The target was the FHA domain-containing protein of Pycnococcus provasolii.

Target sequence: MISSTRCGFPSKNNVAAHPRRLCRPRLTLEKAASARCLRTSALRLIPSGSGDCGHLYDDPSECPTLPDIITLPDAGTSLLVGREVDGEGCIALPTVSGVHARVDVSGNGGVTVTDLDSTNGTYVENDTCDANRPTPLQVGKTVTFGDPFLAKFTLVDDSE

Starting minibinder: SDELEELMEQQLQNYERRLRRQGFDEEIYEDYKELADLLESYRRNGYKNVDYSKLRRQIRKFYQ

The predicted pose of the binder on its target:
Amino acid sequence: MISSTRCGFPSKNNVAAHPRRLCRPRLTLEKAASARCLRTSALRLIPSGSGDCGHLYDDPSECPTLPDIITLPDAGTSLLVGREVDGEGCIALPTVSGVHARVDVSGNGGVTVTDLDSTNGTYVENDTCDANRPTPLQVGKTVTFGDPFLAKFTLVDDSE
Amino acid sequence: SDELEELMEQQLQNYERRLRRQGFDEEIYEDYKELADLLESYRRNGYKNVDYSKLRRQIRKFYQ
Repeated sequence: MISSTRCGFPSKNNVAAHPRRLCRPRLTLEKAASARCLRTSALRLIPSGSGDCGHLYDDPSECPTLPDIITLPDAGTSLLVGREVDGEGCIALPTVSGVHARVDVSGNGGVTVTDLDSTNGTYVENDTCDANRPTPLQVGKTVTFGDPFLAKFTLVDDSE
Repeated sequence: SDELEELMEQQLQNYERRLRRQGFDEEIYEDYKELADLLESYRRNGYKNVDYSKLRRQIRKFYQ
């Protein structure tokens, strides 16, 4: 298990190992509920915290960059979010749990966030999510994965 | 200062969540009180002269 399963201490991509069958869509019976829908990849989590890191570091030059935009998966599917999660949901910050939360996109494009018993909590706007219970997240609202400076995101919908 | 207040309020909620899940724990409760007192102090002085070393010590208890 050598080099392929980390999300990163500031290194990008390179997950890969075996010819995968992880999140690969198939033409068989598997499908997001509306795979034909033009709106299936328009939902994104845009980082919206300030990026200040004085709560973590004395020296501003040690401040990590804000996470990348997180593109949510097709309707009917889910995305894990966390410090040790591979791929799109990776947030490599010490204040984020290794497997912090799960984001679910319903067949109709609705979004829920489920905190997976994270150490620092998951928050929709400023309200704590109950562990292991889905909480609706509406377009224009924020979700925070433990750190409102560095891991707060706003849900946006670019389809319309 | 908005994000600082947000962080501190969220961490107070997180302490409350931990106390609910684990039952009463004097060490967790004392840490909760210390953070609550710190937030009250910053609110009273308008977030002037925030002691980030104190804040970092409090937050470090939640590092993964």

All structures and binding changes were computed predictions, not laboratory measurements.

The first mutant combined N14K in the binder's first helix with Y63G and Q64E in its tail. N14 had hydrogen-bonded to the backbone of target T119, Y63 had rested on target L56, P94 and T95, and Q64 had paired backbones with that proline. The mutant was predicted to bind far more loosely than the starting design, which remained the incumbent. No reliable pose emerged, and no single replacement could be blamed.

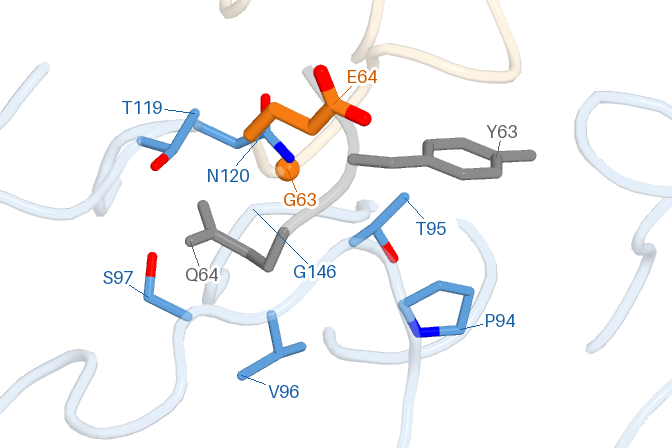
Q64E and Y63G, overlaid on the earlier pose near target P94 and T95, with old side chains gray, new ones orange and target residues blue. These views use one predicted model apiece and draw its polar contacts as dashes; the text counts only contacts that most of the models share.

Next came E3D, L4M, E6D and F62I. E3 had hydrogen-bonded to target S50, L4 had grazed target F149, E6 had formed a salt bridge with target K152, and F62, in helix 3, had leaned on target T119 and N120. Together they strongly disfavored predicted binding, leaving the pose uncertain. Aspartate keeps glutamate's charge but may have lacked the reach.

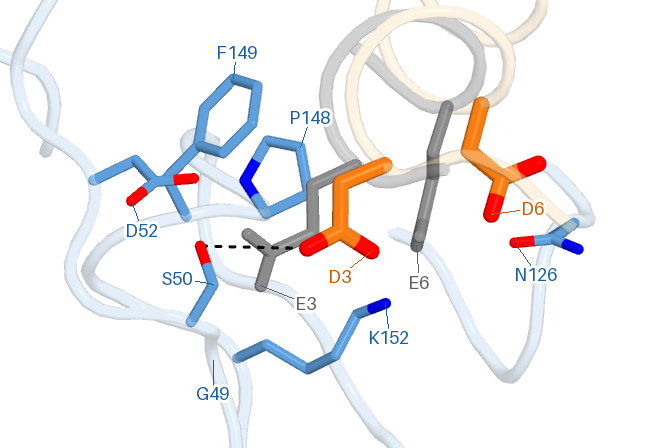
E3D and E6D near target S50, F149 and K152.

E3K, Y63N and Q64F altered both ends of the binder, where E3 met target S50 and F149 and the tail met target P94. Predicted affinity was greatly reduced. Without a dependable pose, disruption of either end was only a possible explanation.

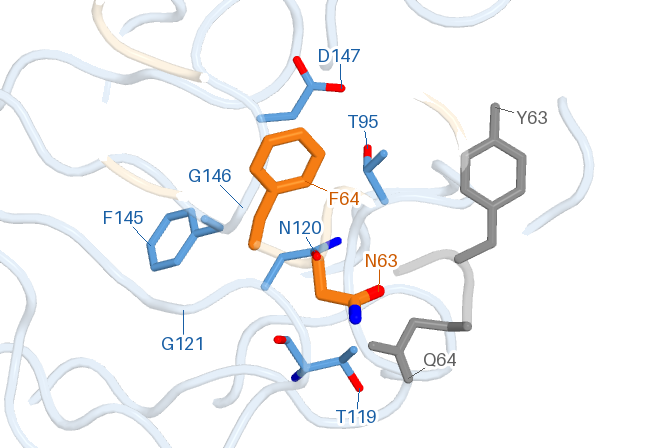
Q64F and Y63N, overlaid on the earlier pose near target T95, T119 and N120.

Another mutant carried Q10M, R17K, L55M and I59M. Q10 had lain against target Y123, R17 had paired with target D115, and L55 and I59 had both touched target H55. The modeled complex suggested tighter binding, and this became the incumbent. M10 kept its backbone hydrogen bond to target Y123 and spread across target N126, T144 and P148. K17 bonded to target T128 and C129, and the unchanged Q11 to the backbone of target N120, while M55 and M59 made little or no contact. Flexible, nonpolar methionine plausibly suited the patch around position 10, though its contribution was not isolated.

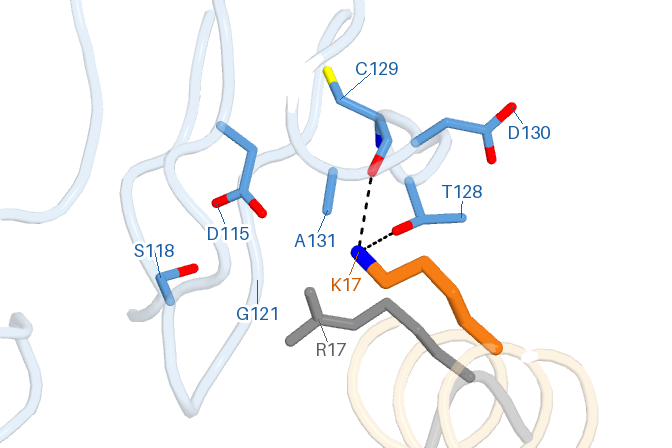
R17K among target D115, T128 and C129.

Y52R replaced a helix 3 tyrosine that now hydrogen-bonded to target D58. Predicted binding improved, and the replacement was carried forward. The contacts did not explain why: R52 found no lasting partner, and binder L4 and Q64 both lost interactions.

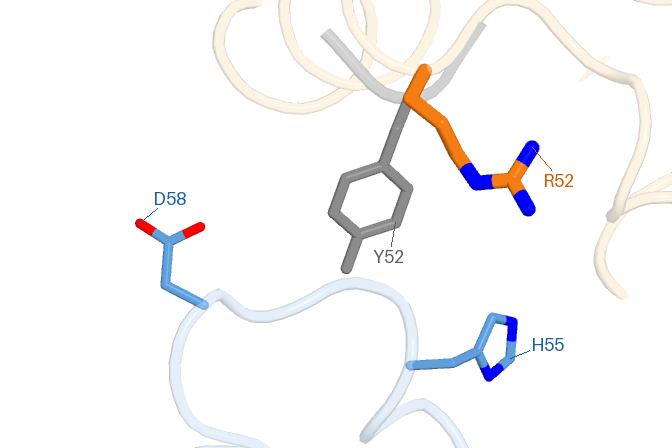
Y52R with target H55 and D58.

Q64N shortened the last residue, which only brushed target T119. The model expected binding to hold about level, so the incumbent stayed. N64 hydrogen-bonded to target P94, T95, S97 and T119, but at an exposed chain end such bonds may merely have replaced bonds to water.

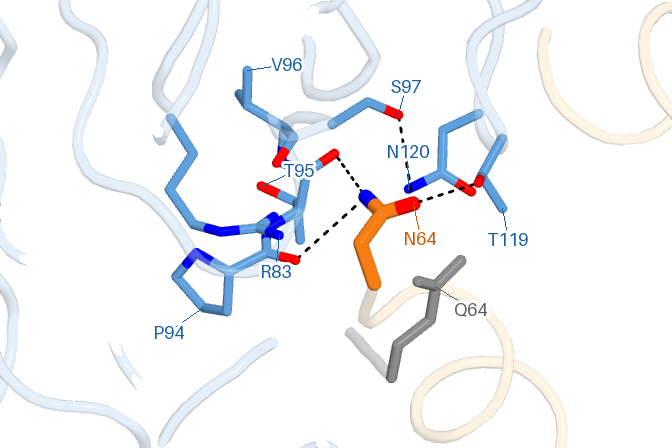
Q64N near target P94, T95, S97 and T119, with the old binder overlaid on the new pose.

E3I, E6D and Q64F changed the glutamates that engaged target S50 and K152, along with the glutamine beside target T119. This mutant was predicted to bind much more loosely and could not be placed reliably. Isoleucine has no side-chain hydrogen bond to offer the serine, which may have contributed.

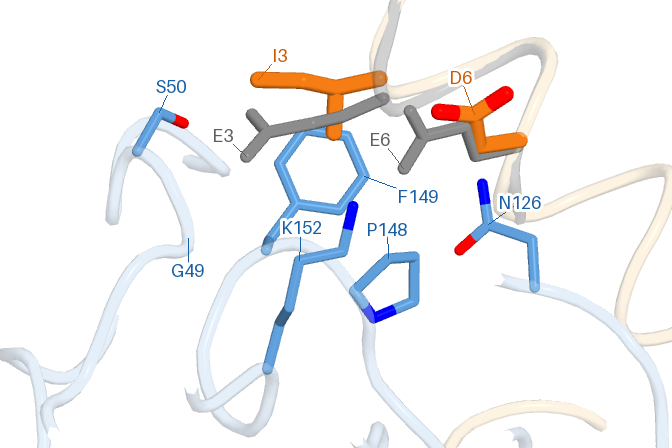
E3I and E6D, overlaid on the earlier pose near target S50 and K152.

E6R, R56F and F62L followed. E6 had paired with target K152, R56 had skimmed target D58, and F62 had nestled among target T95, N120, G146 and D147. The combination heavily disfavored modeled binding and gave no trustworthy pose. An arginine facing the target's lysine probably turned attraction into repulsion.

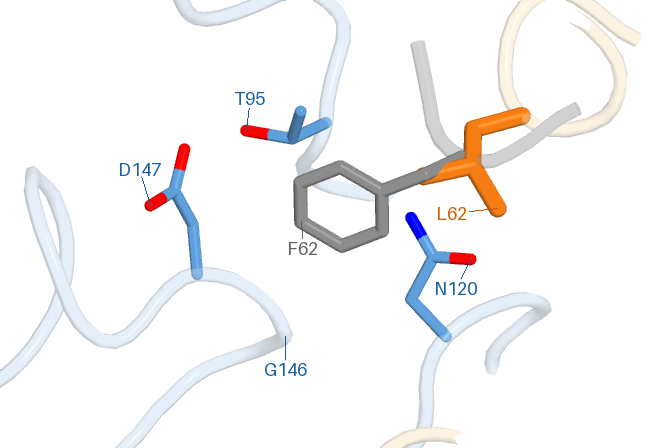
F62L, overlaid on the earlier pose among target T95, N120, G146 and D147.

L4Y enlarged a helix 1 leucine that lightly touched target L56 and F149. Computed affinity was reduced. Y4 settled against target H55 and F149, and other binder residues gained contacts nearby, but Q11 lost its bond to target Y123 and F62 left target T95 and G146. The ring seemed to gain packing at one end at the other's expense.

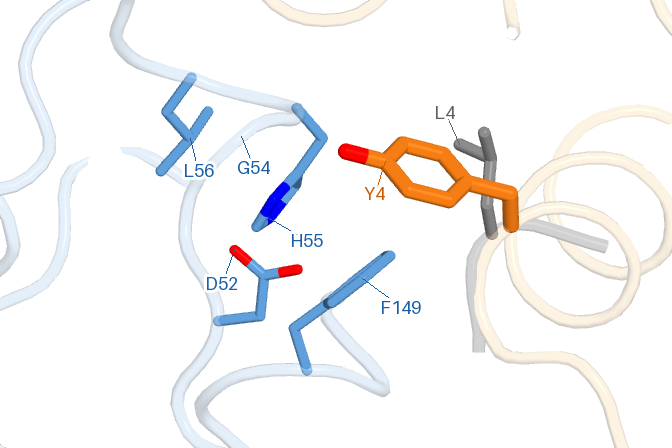
L4Y beside target H55, L56 and F149.

The next mutant joined L4V, N14W, R56E and Y63E. L4 and R56 had made only glancing contacts, whereas N14 had engaged target T119 and N120, and Y63 had covered target L56, Y57 and T95. The model suggested much looser binding, with no settled pose. Tryptophan may have been too bulky for the asparagine's site, and E56 may have repelled target D58.

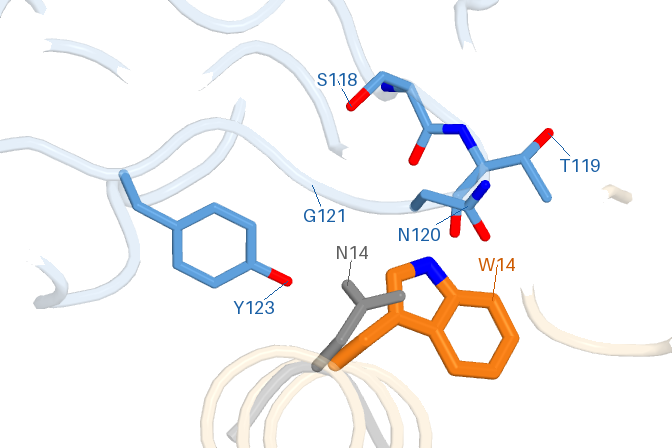
N14W, overlaid on the earlier pose near target T119 and N120.

M10K, N14L and R21P all lay in helix 1, at residues touching target Y123, T119 and D117, respectively. Predicted binding worsened sharply, and the pose was unresolved. Each was a plausible cause: lysine brought charge to a packing site, leucine removed a hydrogen-bonding amide, and proline gave up a salt bridge and could distort the helix.

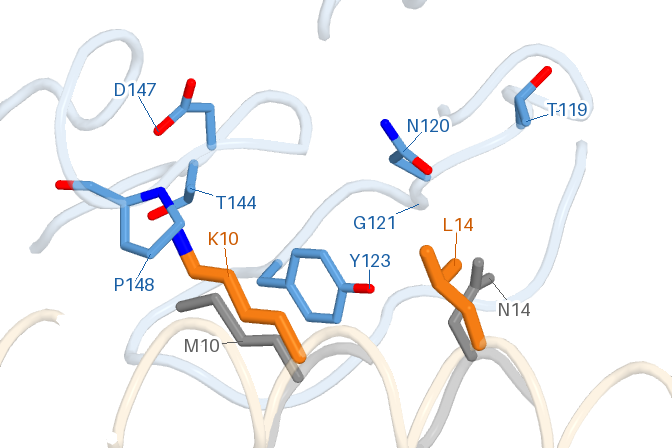
M10K and N14L, overlaid on the earlier pose near target T119, Y123 and P148.

E3M, E6D, L7E and F62A came together. The glutamates had held target S50 and K152, L7 had sat on target P148 and F149, and F62 had lain between target T95 and N120. The model expected binding to fall steeply and offered no convincing arrangement. A carboxylate against proline and phenylalanine was probably costly, as was trimming F62 to a methyl group.

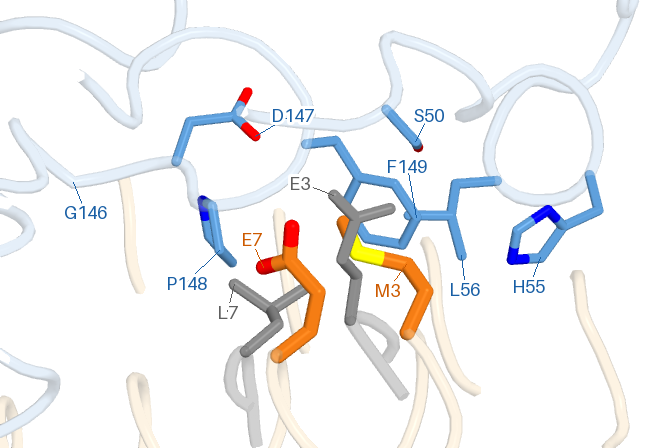
E3M and L7E, overlaid on the earlier pose near target S50, P148 and F149.

E6I, Q11L and K17R changed polar contacts along helix 1: E6 with target K152, Q11 with target N120 and Y123, and K17 with target D115, T128 and C129. The mutant was predicted to bind far more loosely. I6 and R17 only grazed the target and L11 made no lasting contact, though R60 gained a bond to the backbone of target L56. Since the starting design had accommodated R17, the two nonpolar replacements seemed the likelier cause.

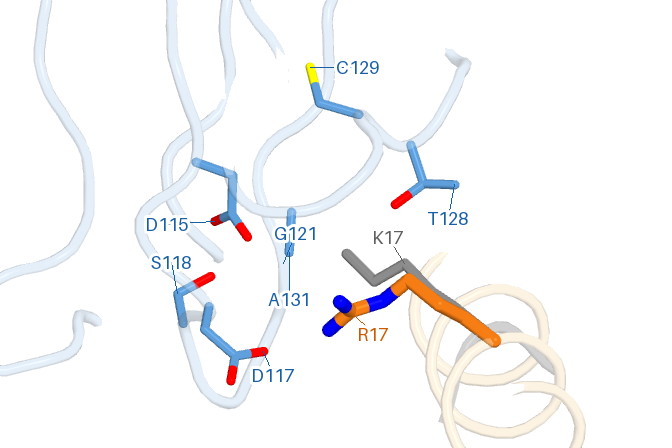
K17R near target D115, S118 and C129.

Q11Y alone replaced the glutamine bridging target N120 and Y123. It strongly disfavored predicted binding. Y11 pressed against target N120 and G146 and bonded to the latter's backbone, but the binder shifted, with K17 losing target T128 and F62 losing target T95 and G146. The ring apparently competed for the space F62 had used.

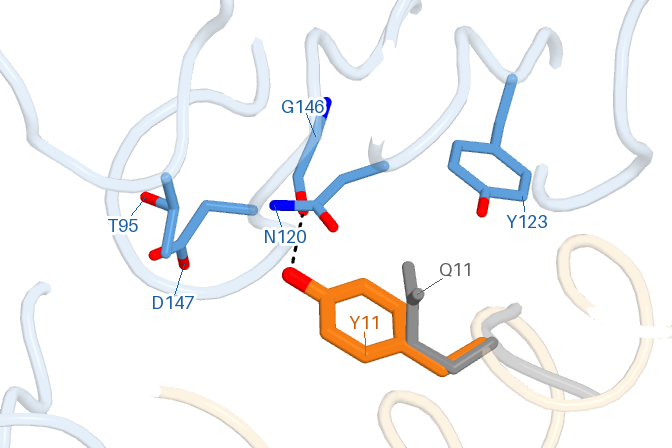
Q11Y among target N120, Y123 and G146.

F62M, Y63E and Q64N rebuilt the binder's C-terminus. F62 had contacted target T95, N120, G146 and D147, Y63 had covered target L56, Y57 and T95, and Q64 had brushed target T119. Predicted affinity improved, making this the incumbent. M62 retained target T95 and N120, E63 lay against target P94, and N64 hydrogen-bonded to target R83 and P94. Elsewhere, L4, E6 and M59 gained packing. Because Q64N alone had been neutral, the gain probably required one or both neighboring replacements, perhaps to reseat the tail.

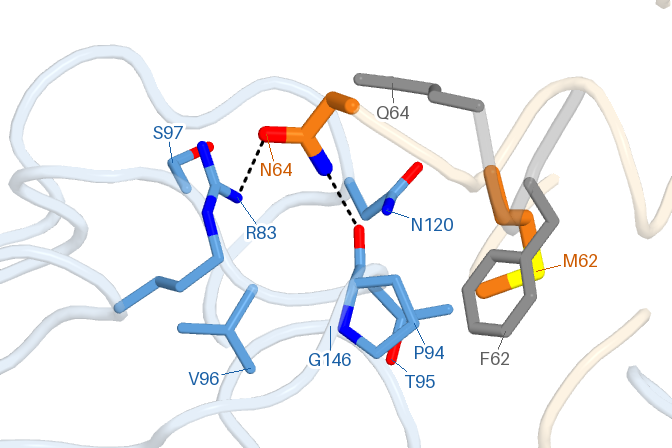
F62M and Q64N near target R83, P94, T95 and N120.

M10F, Q11R and R56W introduced larger side chains where M10 covered target Y123 and P148, Q11 bonded to target N120 and Y123, and R56 formed a salt bridge with target D58. The model suggested greatly loosened binding and found no secure pose. Crowding at position 11 would fit the Q11Y result, though the other replacements could also have mattered.

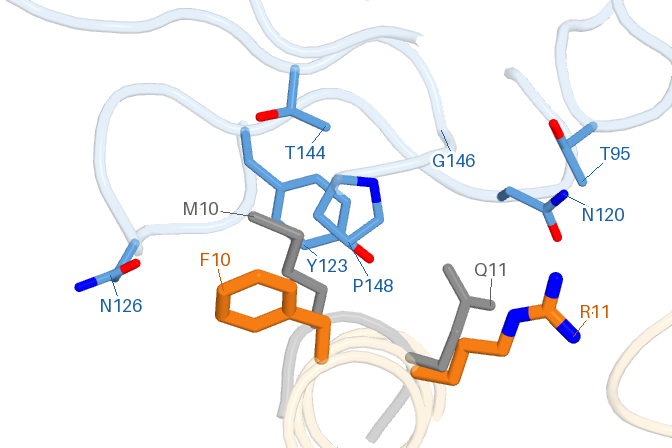
M10F and Q11R near target N120, Y123 and P148.

E3G, L4Y and Q13Y replaced residues touching target S50, F149 and, for Q13, the backbones of target N126 and T128. Computed binding worsened greatly. Y4 bonded to the backbone of target H55, but G3 and Y13 kept only faint contacts, and Q11 lost its bond to target N120. As with L4Y alone, gains around target H55 apparently could not offset losses elsewhere.

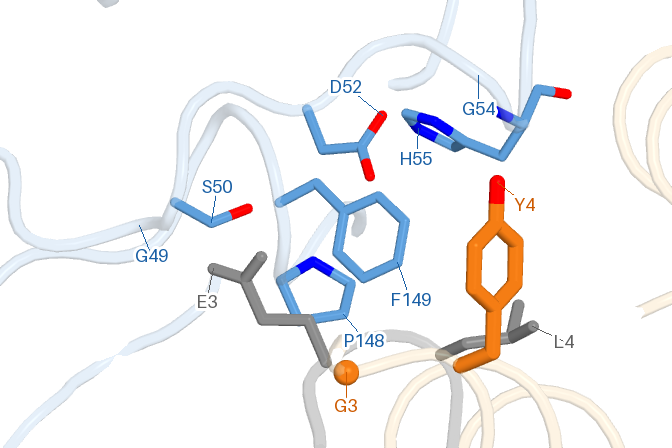
E3G and L4Y near target S50, H55 and F149.

The best design therefore carried Q10M, R17K, Y52R, L55M, I59M, F62M, Y63E and Q64N. It had a confidently modeled interface and was predicted to bind far better than the start.

Final sequence: SDELEELMEMQLQNYEKRLRRQGFDEEIYEDYKELADLLESYRRNGYKNVDRSKMRRQMRKMEN

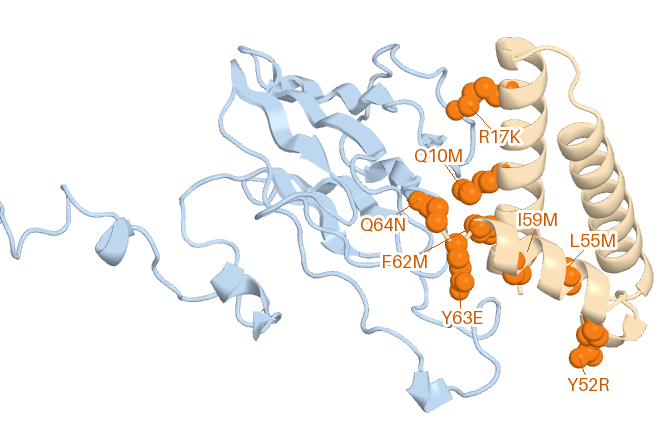
The final complex, with the target pale blue, the binder pale orange and side chains differing from the start as orange spheres.

The predictions favored a first helix whose polar side chains matched the target's backbone and charges: E3 for target S50, E6 for target K152, the amides Q11, Q13 and N14 for the target loops around N120 and T128, and K17 and R21 for target D115 and D117. Between them, they favored nonpolar L4, L7 and M10 over target F149, P148 and Y123. At the other end, the preferred design placed R56 by target D58, and a flexible M62 with polar E63 and N64 around target R83, P94 and T95. Arginine outperformed tyrosine at position 52 without steady contact, while most other preferences rested on grouped replacements. The clearest things to avoid were tyrosines at positions 4 and 11. Every combination that replaced E3, E6 or N14 also fared badly, and extra contacts alone did not guarantee better predicted binding.